# Fitting a nanobody to a helical patch on a ParB/Sulfiredoxin domain protein

A helix rich in alanine and glycine gives a binder little to grip. Its side chains form no large knobs, so a partner has to lie close while also accommodating the greasy and charged groups nearby. That was the problem posed by this site on a ParB/Sulfiredoxin domain-containing protein from Microbacteriaceae, and the binder was a 124-residue nanobody.

Target sequence: MLWHPDPAAHDYDAAASYLALTIRAKDARRIADRLRAAKSTSFKAKDILRASALPLLPRDNPDVAKQLGRIAVGEPLSPCLIVRGDLAGGRPAQIADGYHRVCASNYIDEDADIPVRIVGL

Starting nanobody: QVQLQESGGGLVQTGGSLRLSCKASGRTDSIWLMAWSRQAPGKQREFVASIFIDEGSTYYSGSVKGRFTVSRDNAKETVYLQMNDLKPEDSAVYYCAALGLRFSGGSTKMVLYWGRGTQVTVSS

Predicted starting complex, target first:
Amino acid sequence: MLWHPDPAAHDYDAAASYLALTIRAKDARRIADRLRAAKSTSFKAKDILRASALPLLPRDNPDVAKQLGRIAVGEPLSPCLIVRGDLAGGRPAQIADGYHRVCASNYIDEDADIPVRIVGL
Amino acid sequence: QVQLQESGGGLVQTGGSLRLSCKASGRTDSIWLMAWSRQAPGKQREFVASIFIDEGSTYYSGSVKGRFTVSRDNAKETVYLQMNDLKPEDSAVYYCAALGLRFSGGSTKMVLYWGRGTQVTVSS
Repeated sequence: MLWHPDPAAHDYDAAASYLALTIRAKDARRIADRLRAAKSTSFKAKDILRASALPLLPRDNPDVAKQLGRIAVGEPLSPCLIVRGDLAGGRPAQIADGYHRVCASNYIDEDADIPVRIVGL
Repeated sequence: QVQLQESGGGLVQTGGSLRLSCKASGRTDSIWLMAWSRQAPGKQREFVASIFIDEGSTYYSGSVKGRFTVSRDNAKETVYLQMNDLKPEDSAVYYCAALGLRFSGGSTKMVLYWGRGTQVTVSS
């Protein structure tokens, strides 16, 4: 699998829109700005799903299938944007952008290292 | 190992049709997805269409949806791309790709196979 070195500019806007469903829009934009400034790291696809408490979507999900097609032809995927969970507080990680890419990557190799940017709330 | 051989490219007028073939040979039993991509001069390679070998589900890029149809013949281990209503912007080298899984050392790994490509040229 090939990955772009950095998320696209619009991915941060998508992350902010997602977060704004559960926190104030001003705070969501602040988190997106912090994600933009964060260093790249990586986590395994299976660990991201488990930490996020999200299901592995089926391969025939239209958005997962689109990502699988991209992987098959060697198109680079955009790195994922994650908000760190709080194990003691019972809050899962949030995949603010890239859920379908995590699912597609897991089908290819559940141990695949997925490039991410990750910050706390 | 898997080898992929594309065929069926050529010169066609705008509005015409072509059918591309991709024959898989070798250890093909592990292939679960086959896809078509294309690359025009000076452009990045782009996804065209894919098909899941077992289920037969198909997926298309927006630029070809409604005009192109991907299909399979598992008995011949061949995937087809039927291209209708061709336009000059469809001119490109078309590549076949396959995703296979290989189990080795207690783990499953992705294996990607590529064909050599076939030229499609659509004249005005």

All structures and binding changes here came from computer prediction, with nothing measured in the lab. Residues are numbered sequentially along each chain, not by an antibody scheme.

In the starting model, the nanobody covered the target's helix around Ala65, Leu68, Gly69, Ala72 and Val73, reaching Arg59 and Asp60 in a loop and Ile108 in another helix. A script chose the edits, and each step was compared with the working design, the best one up to that point.

## Step 1: Leu33→Ile and Leu99→Phe

Pairing Leu33→Ile in CDR1 with Leu99→Phe in CDR3 gave a large predicted loss. Leu33 had grazed the target's Leu68 and Ala72, while Leu99 had rested against Ala72 and Ile108. The variant could not be placed reliably, and neither edit could be blamed separately.

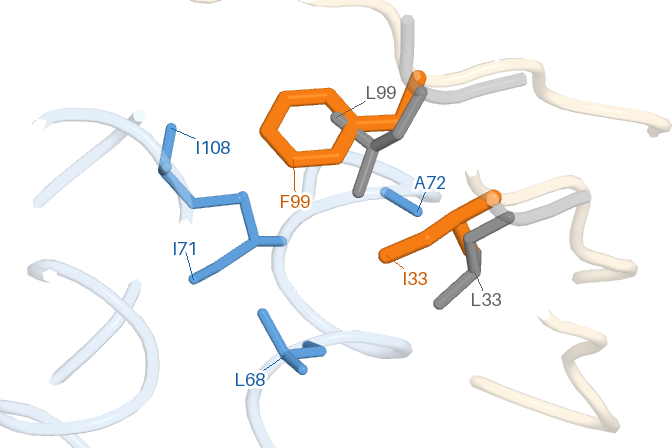
Leu33→Ile and Leu99→Phe near the target's Leu68, Ile71, Ala72 and Ile108, with old side chains in gray, new ones in orange and target residues in blue. These views use one predicted model apiece and draw its polar contacts as dashes; the text counts only contacts that most of the models share.

## Step 2: Leu33→Met

Leu33→Met left predicted binding about the same. The flexible methionine made firmer contact with the target's Leu68, but the binder's Phe52 lost touch with that residue. One hydrophobic contact may simply have replaced another, and Leu33 stayed.

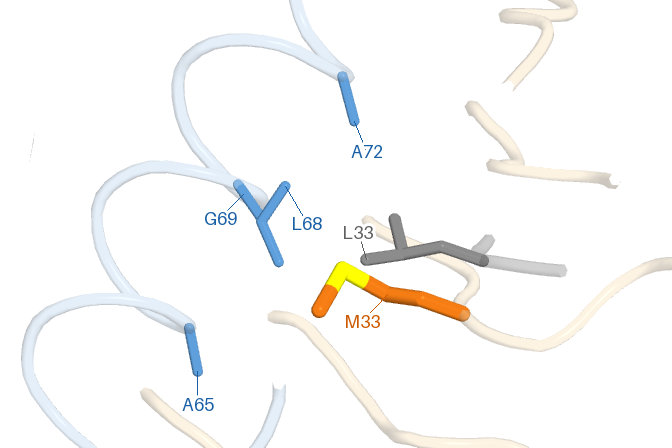
Leu33→Met beside the target's Ala65, Leu68, Gly69 and Ala72.

## Step 3: Tyr59→Trp

Tyr59→Trp in CDR2 also made no real difference to the prediction. Tyrosine had hydrogen-bonded to the backbone of the target's Asp60 and leaned on Ala65. Tryptophan gave up the bond but covered Pro62 as well as Ala65. Elsewhere, the binder's Phe52 traded Leu68 for Asp60, and its Met110 reached the target's Tyr107. These exchanges apparently cancelled out, and the edit was not kept.

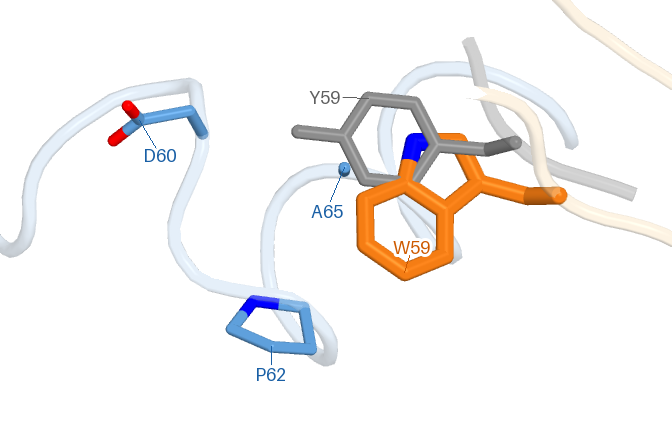
Tyr59→Trp with the target's Asp60, Pro62 and Ala65.

## Step 4: Leu99→Trp

On its own, Leu99→Trp produced a predicted loss, with no dependable binding pose. The space that leucine had occupied against the target's Ala72 and Ile108 may have been poorly shaped for a broad, rigid double ring.

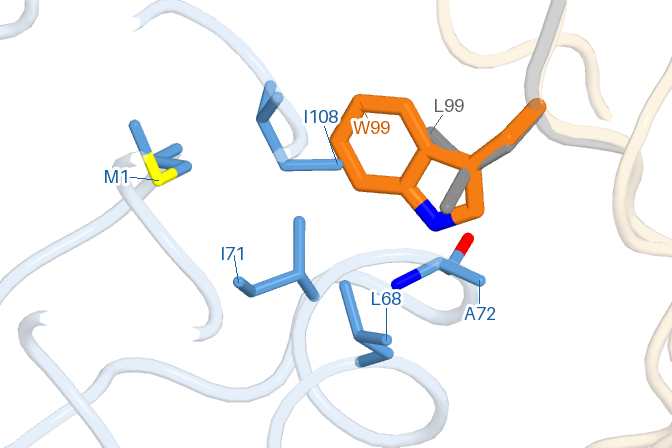
Leu99→Trp laid onto the earlier design's pose, near the target's Met1, Leu68, Ile71, Ala72 and Ile108.

## Step 5: Ala35→Thr

A large predicted loss followed Ala35→Thr in CDR1. Alanine had only brushed the target's Ala72 and Val73, and the variant's placement was too uncertain to interpret. Threonine's extra methyl and hydroxyl plausibly crowded a close approach to the helix.

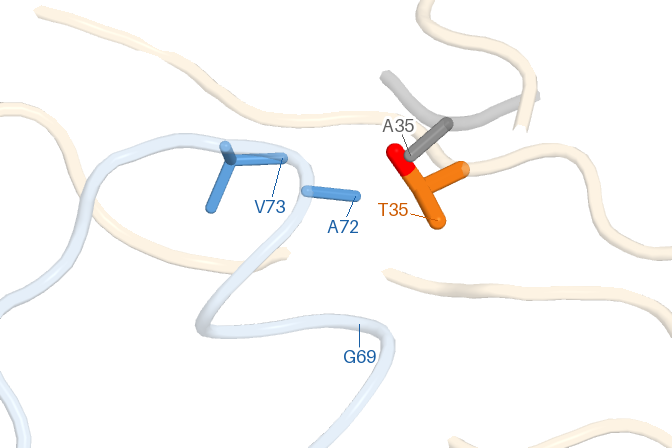
Ala35→Thr facing the target's Gly69, Ala72 and Val73.

## Step 6: Phe52→His

Phe52→His in CDR2 brought a predicted loss and left the pose uncertain. Phenylalanine had lain against the target's Arg59, Ala65 and Leu68. Histidine's more polar ring was probably a poorer match for that largely nonpolar pocket. The starting nanobody remained the working design.

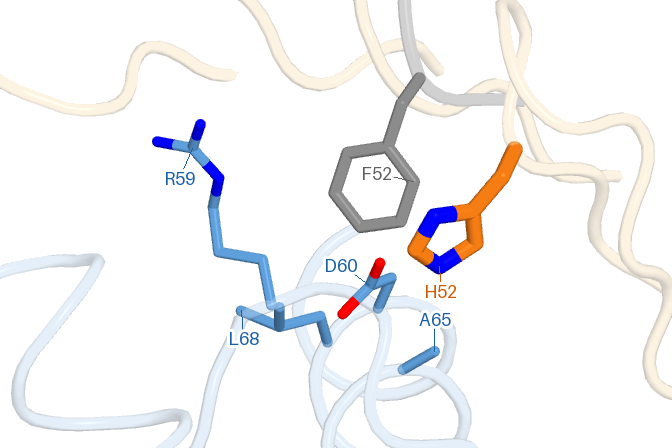
Phe52→His among the target's Arg59, Asp60, Ala65 and Leu68.

## Step 7: Leu112→Ala

Leu112→Ala in CDR3 earned a predicted gain and entered the working design. Leucine had pressed on the target's Ala72, which alanine only skimmed. Less contact does not itself explain a gain, though leucine's forked end may have sat awkwardly against the helix.

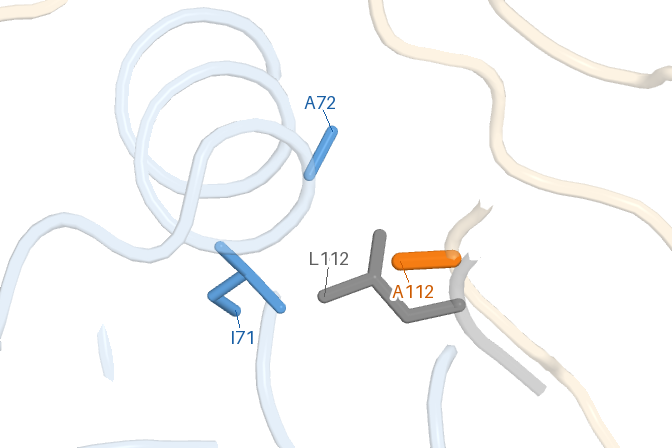
Leu112→Ala next to the target's Ile71 and Ala72.

## Step 8: Tyr59→Thr

Tyr59→Thr delivered a large predicted gain and was carried forward. In the working design, tyrosine had contacted the target's Pro62 and Ala65 and hydrogen-bonded to the Asp60 backbone. Threonine gave these up and settled against the target's Lys66. Since tryptophan had performed much like tyrosine, removing a bulky ring perhaps let CDR2 seat more comfortably. The hydrogen bond was evidently dispensable.

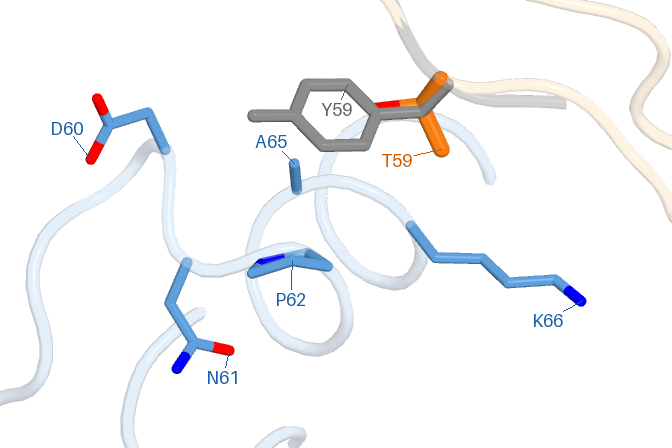
Tyr59→Thr alongside the target's Asp60, Asn61, Pro62, Ala65 and Lys66.

## Step 9: Met110→Val

With Met110→Val in CDR3 came a predicted gain, and valine joined the working design. It preserved methionine's hydrophobic contact with the target's Ile108 but lost a backbone hydrogen bond to it. The binder's Trp32, Leu99 and Lys109 also let go of the target's Tyr107, Ile108 and Asp109, respectively. These contact changes did not explain the gain, although a compact, less flexible side chain may have been easier to accommodate.

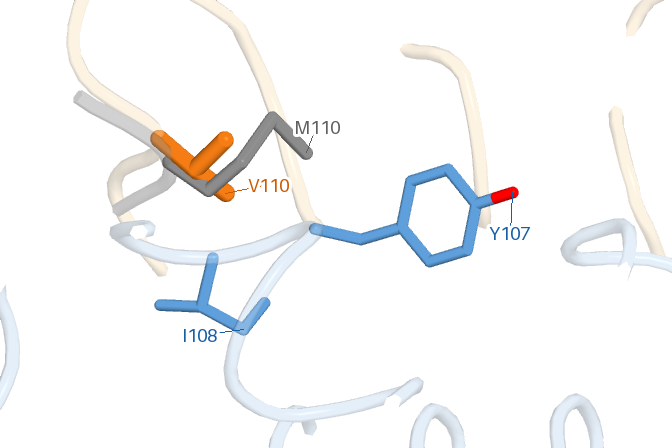
Met110→Val near the target's Tyr107 and Ile108.

## Step 10: Phe52→Tyr and Ala97→Asn

Phe52→Tyr in CDR2, combined with Ala97→Asn in CDR3, caused a large predicted loss. Phe52 had touched the target's Arg59, Asp60, Ala65 and Leu68, and Ala97 had sat against Val73. No trustworthy pose emerged. Both edits added size and polarity at close contacts, so either or both could have been responsible.

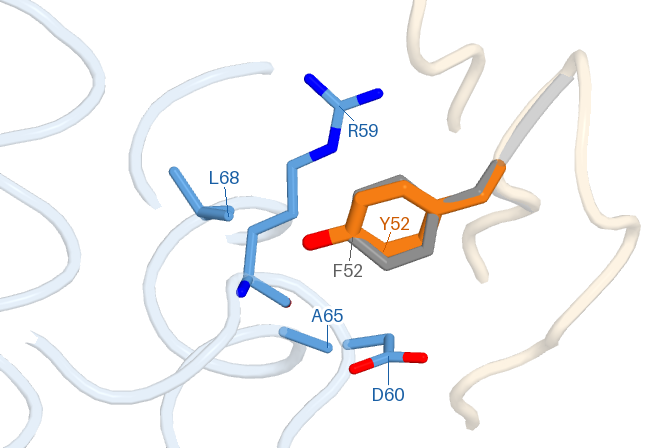
Phe52→Tyr laid onto the earlier design's pose, with the target's Arg59, Asp60, Ala65 and Leu68.

## Step 11: Ala112→Arg

Predicted binding was essentially unchanged by Ala112→Arg. Where alanine had hardly reached the target's Ala72, arginine lay against it and hydrogen-bonded to the Ile71 backbone. Meanwhile, the binder's Trp114 lost its hydrogen bond to the Ala72 backbone, possibly offsetting the new one. Alanine stayed, but the result suggested that leucine's drawback had been shape more than size.

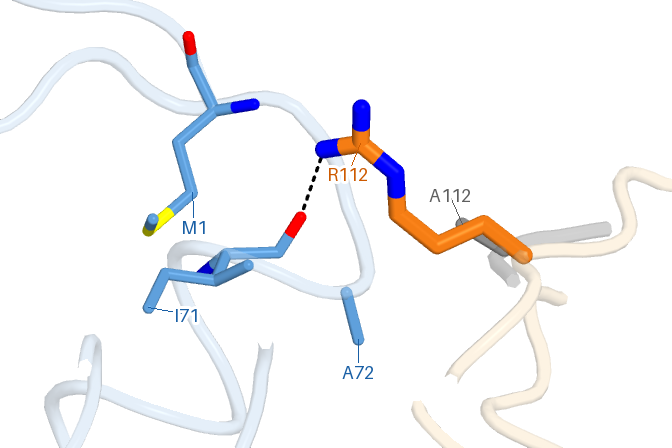
Ala112→Arg with the target's Met1, Ile71 and Ala72.

## Step 12: Trp32→Thr

Trp32→Thr in CDR1 led to a large predicted loss, and the complex could no longer be modelled with confidence. Tryptophan had spanned the target's Arg59 and Leu68. Its broad ring can cover both an arginine and a hydrophobic neighbour, a reach that threonine presumably lacked.

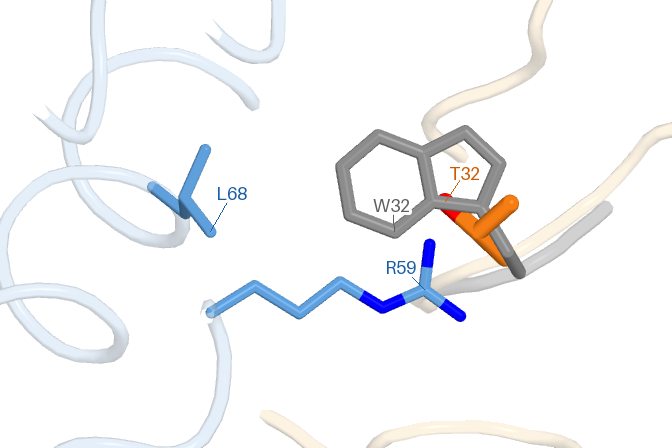
Trp32→Thr laid onto the earlier design's pose, beside the target's Arg59 and Leu68.

## Step 13: Ala97→Gly

The result of Ala97→Gly was a predicted loss. Alanine's methyl had met the target's Val73, whereas glycine made only a glancing contact with Ala72. The binder's Thr59 picked up the target's Ala65, but that did not compensate. Removing the methyl probably left a small gap and may have loosened the base of CDR3.

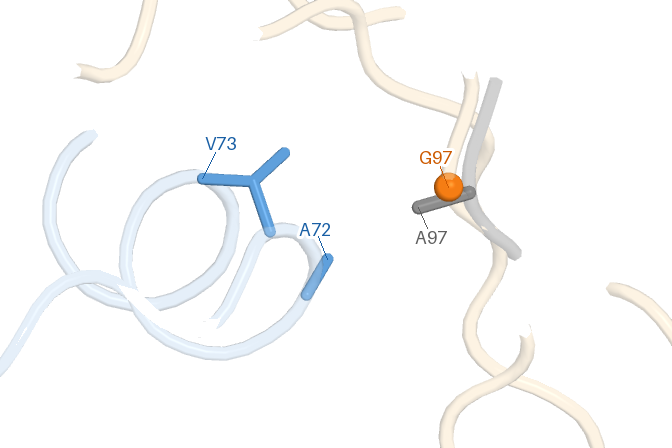
Ala97→Gly opposite the target's Ala72 and Val73.

## Step 14: Trp32→Tyr

Trp32→Tyr resulted in a large predicted loss. Tryptophan's firm contacts with the target's Arg59 and Leu68 gave way to faint ones with Arg59 and Ile108. Taken with the threonine result, this suggested that the site needed the full breadth of the double ring, and that being aromatic was not enough.

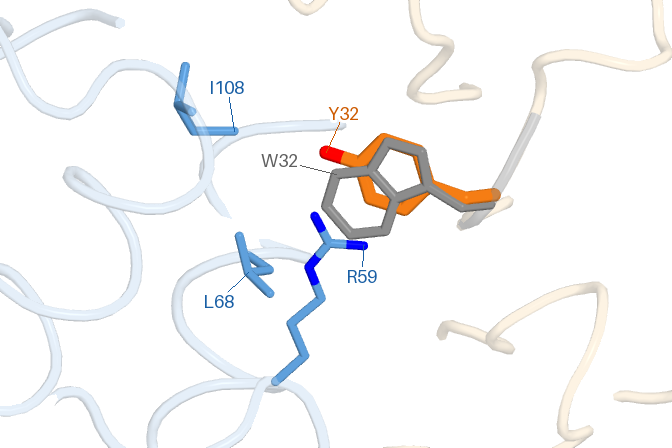
Trp32→Tyr near the target's Arg59, Leu68 and Ile108.

## Step 15: Phe52→Leu and Ser57→Thr

Together, Phe52→Leu and Ser57→Thr in CDR2 yielded a predicted gain, and both entered the working design. Leucine kept phenylalanine's contacts with the target's Arg59 and Asp60 but released Ala65 and Leu68. Threonine, like serine, grazed Asp60, and it also brushed Ala65.

Nearby, the binder's Leu33 closed onto the target's Leu68 and Gly69, and framework Phe47 reached Lys66. A smaller residue at 52 that, unlike histidine, stayed nonpolar may have let these neighbours move in, but the credit belonged to the pair.

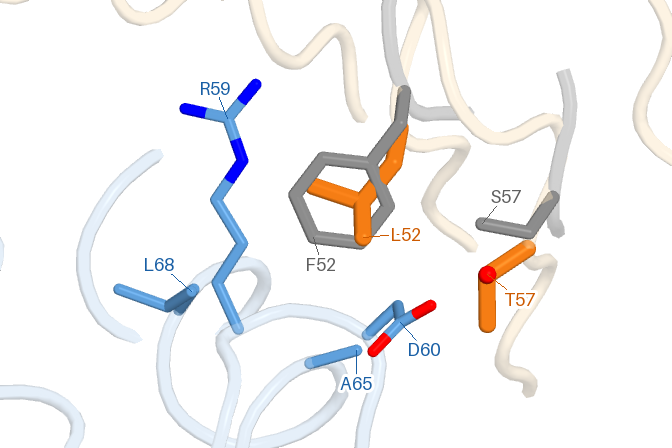
Phe52→Leu and Ser57→Thr with the target's Arg59, Asp60, Ala65 and Leu68.

## Step 16: Leu33→Ile and Leu99→Ile

Leu33→Ile with Leu99→Ile incurred a large predicted loss. Position 33 held on to the target's Leu68 but lost Gly69, while position 99 still met Ala72. The target's Lys66 lost both its contact with the binder's Phe47 and a hydrogen bond to the backbone of the binder's Tyr60. Isoleucine branches nearer the backbone than leucine, which may have nudged the nanobody off the helix, though the two edits' effects could not be separated.

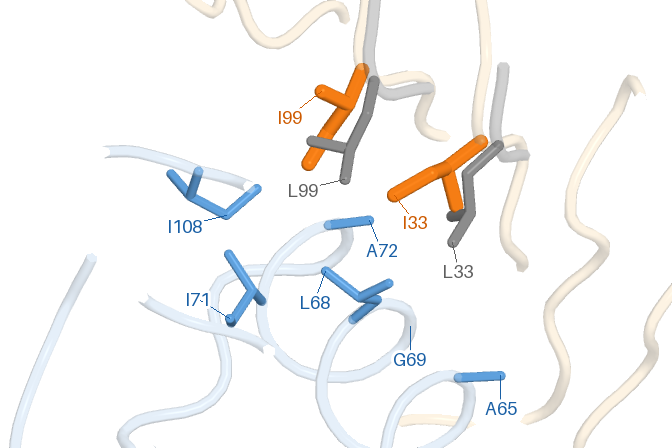
Leu33→Ile and Leu99→Ile along the target's Ala65, Leu68, Gly69, Ile71, Ala72 and Ile108.

## Step 17: Leu99→Val

Leu99→Val registered a predicted loss. The nanobody adopted a different pose, with valine against the target's Gly69 where leucine had met Ala72. With both a smaller and a larger replacement faring worse, leucine's particular length and shape seemed to matter.

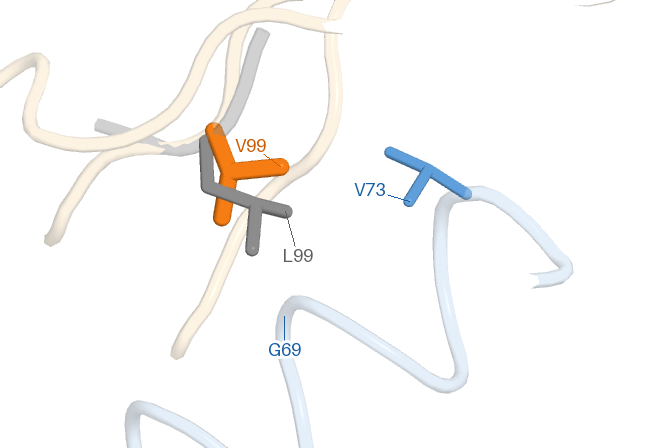
Leu99→Val with the old binder laid onto the new pose, near the target's Gly69 and Val73.

## The final design

The best design came from step 15 and carried Phe52→Leu, Ser57→Thr, Tyr59→Thr, Met110→Val and Leu112→Ala. It showed a large predicted gain over the start, with a confidently modelled interface.

Final nanobody: QVQLQESGGGLVQTGGSLRLSCKASGRTDSIWLMAWSRQAPGKQREFVASILIDEGTTTYSGSVKGRFTVSRDNAKETVYLQMNDLKPEDSAVYYCAALGLRFSGGSTKVVAYWGRGTQVTVSS

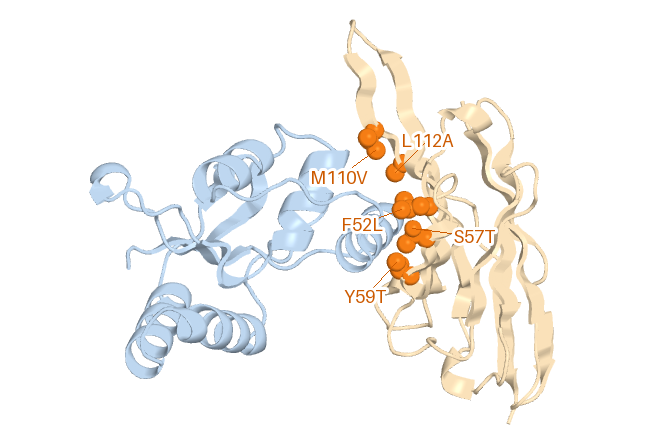
The whole final complex, with the target in pale blue, the binder in pale orange and side chains that differ from the start as orange spheres.

## What this target wants from a binder

The predictions favored a close, mostly nonpolar fit. On the binder, that meant a broad Trp32 across the target's Arg59, Leu68 and Ile108, Leu33 against Leu68 and Gly69, and Leu99 against Ala72. Alanine was preferred at binder positions 35 and 97, near the target's Val73.

Several unedited binder residues completed the modelled interface. Phe47 lay along the helix, Ser37 and Trp114 met Val73, and Glu55 formed a salt bridge with the target's Arg59. Hydrogen bonds linked the binder's Phe47, Tyr60 and Trp114 to the target's Glu75, Lys66 and Ala72, respectively.

Around that core, the predictions favored compact side chains on the binder: threonine at 59, valine at 110 and the Leu52/Thr57 pair, with either alanine or arginine at 112. They argued against shrinking Trp32, replacing Leu99, enlarging Ala35, removing the methyl of Ala97 or putting histidine at 52. Extra contacts alone were a poor guide to predicted binding, and the shape of each side chain appeared to count for more.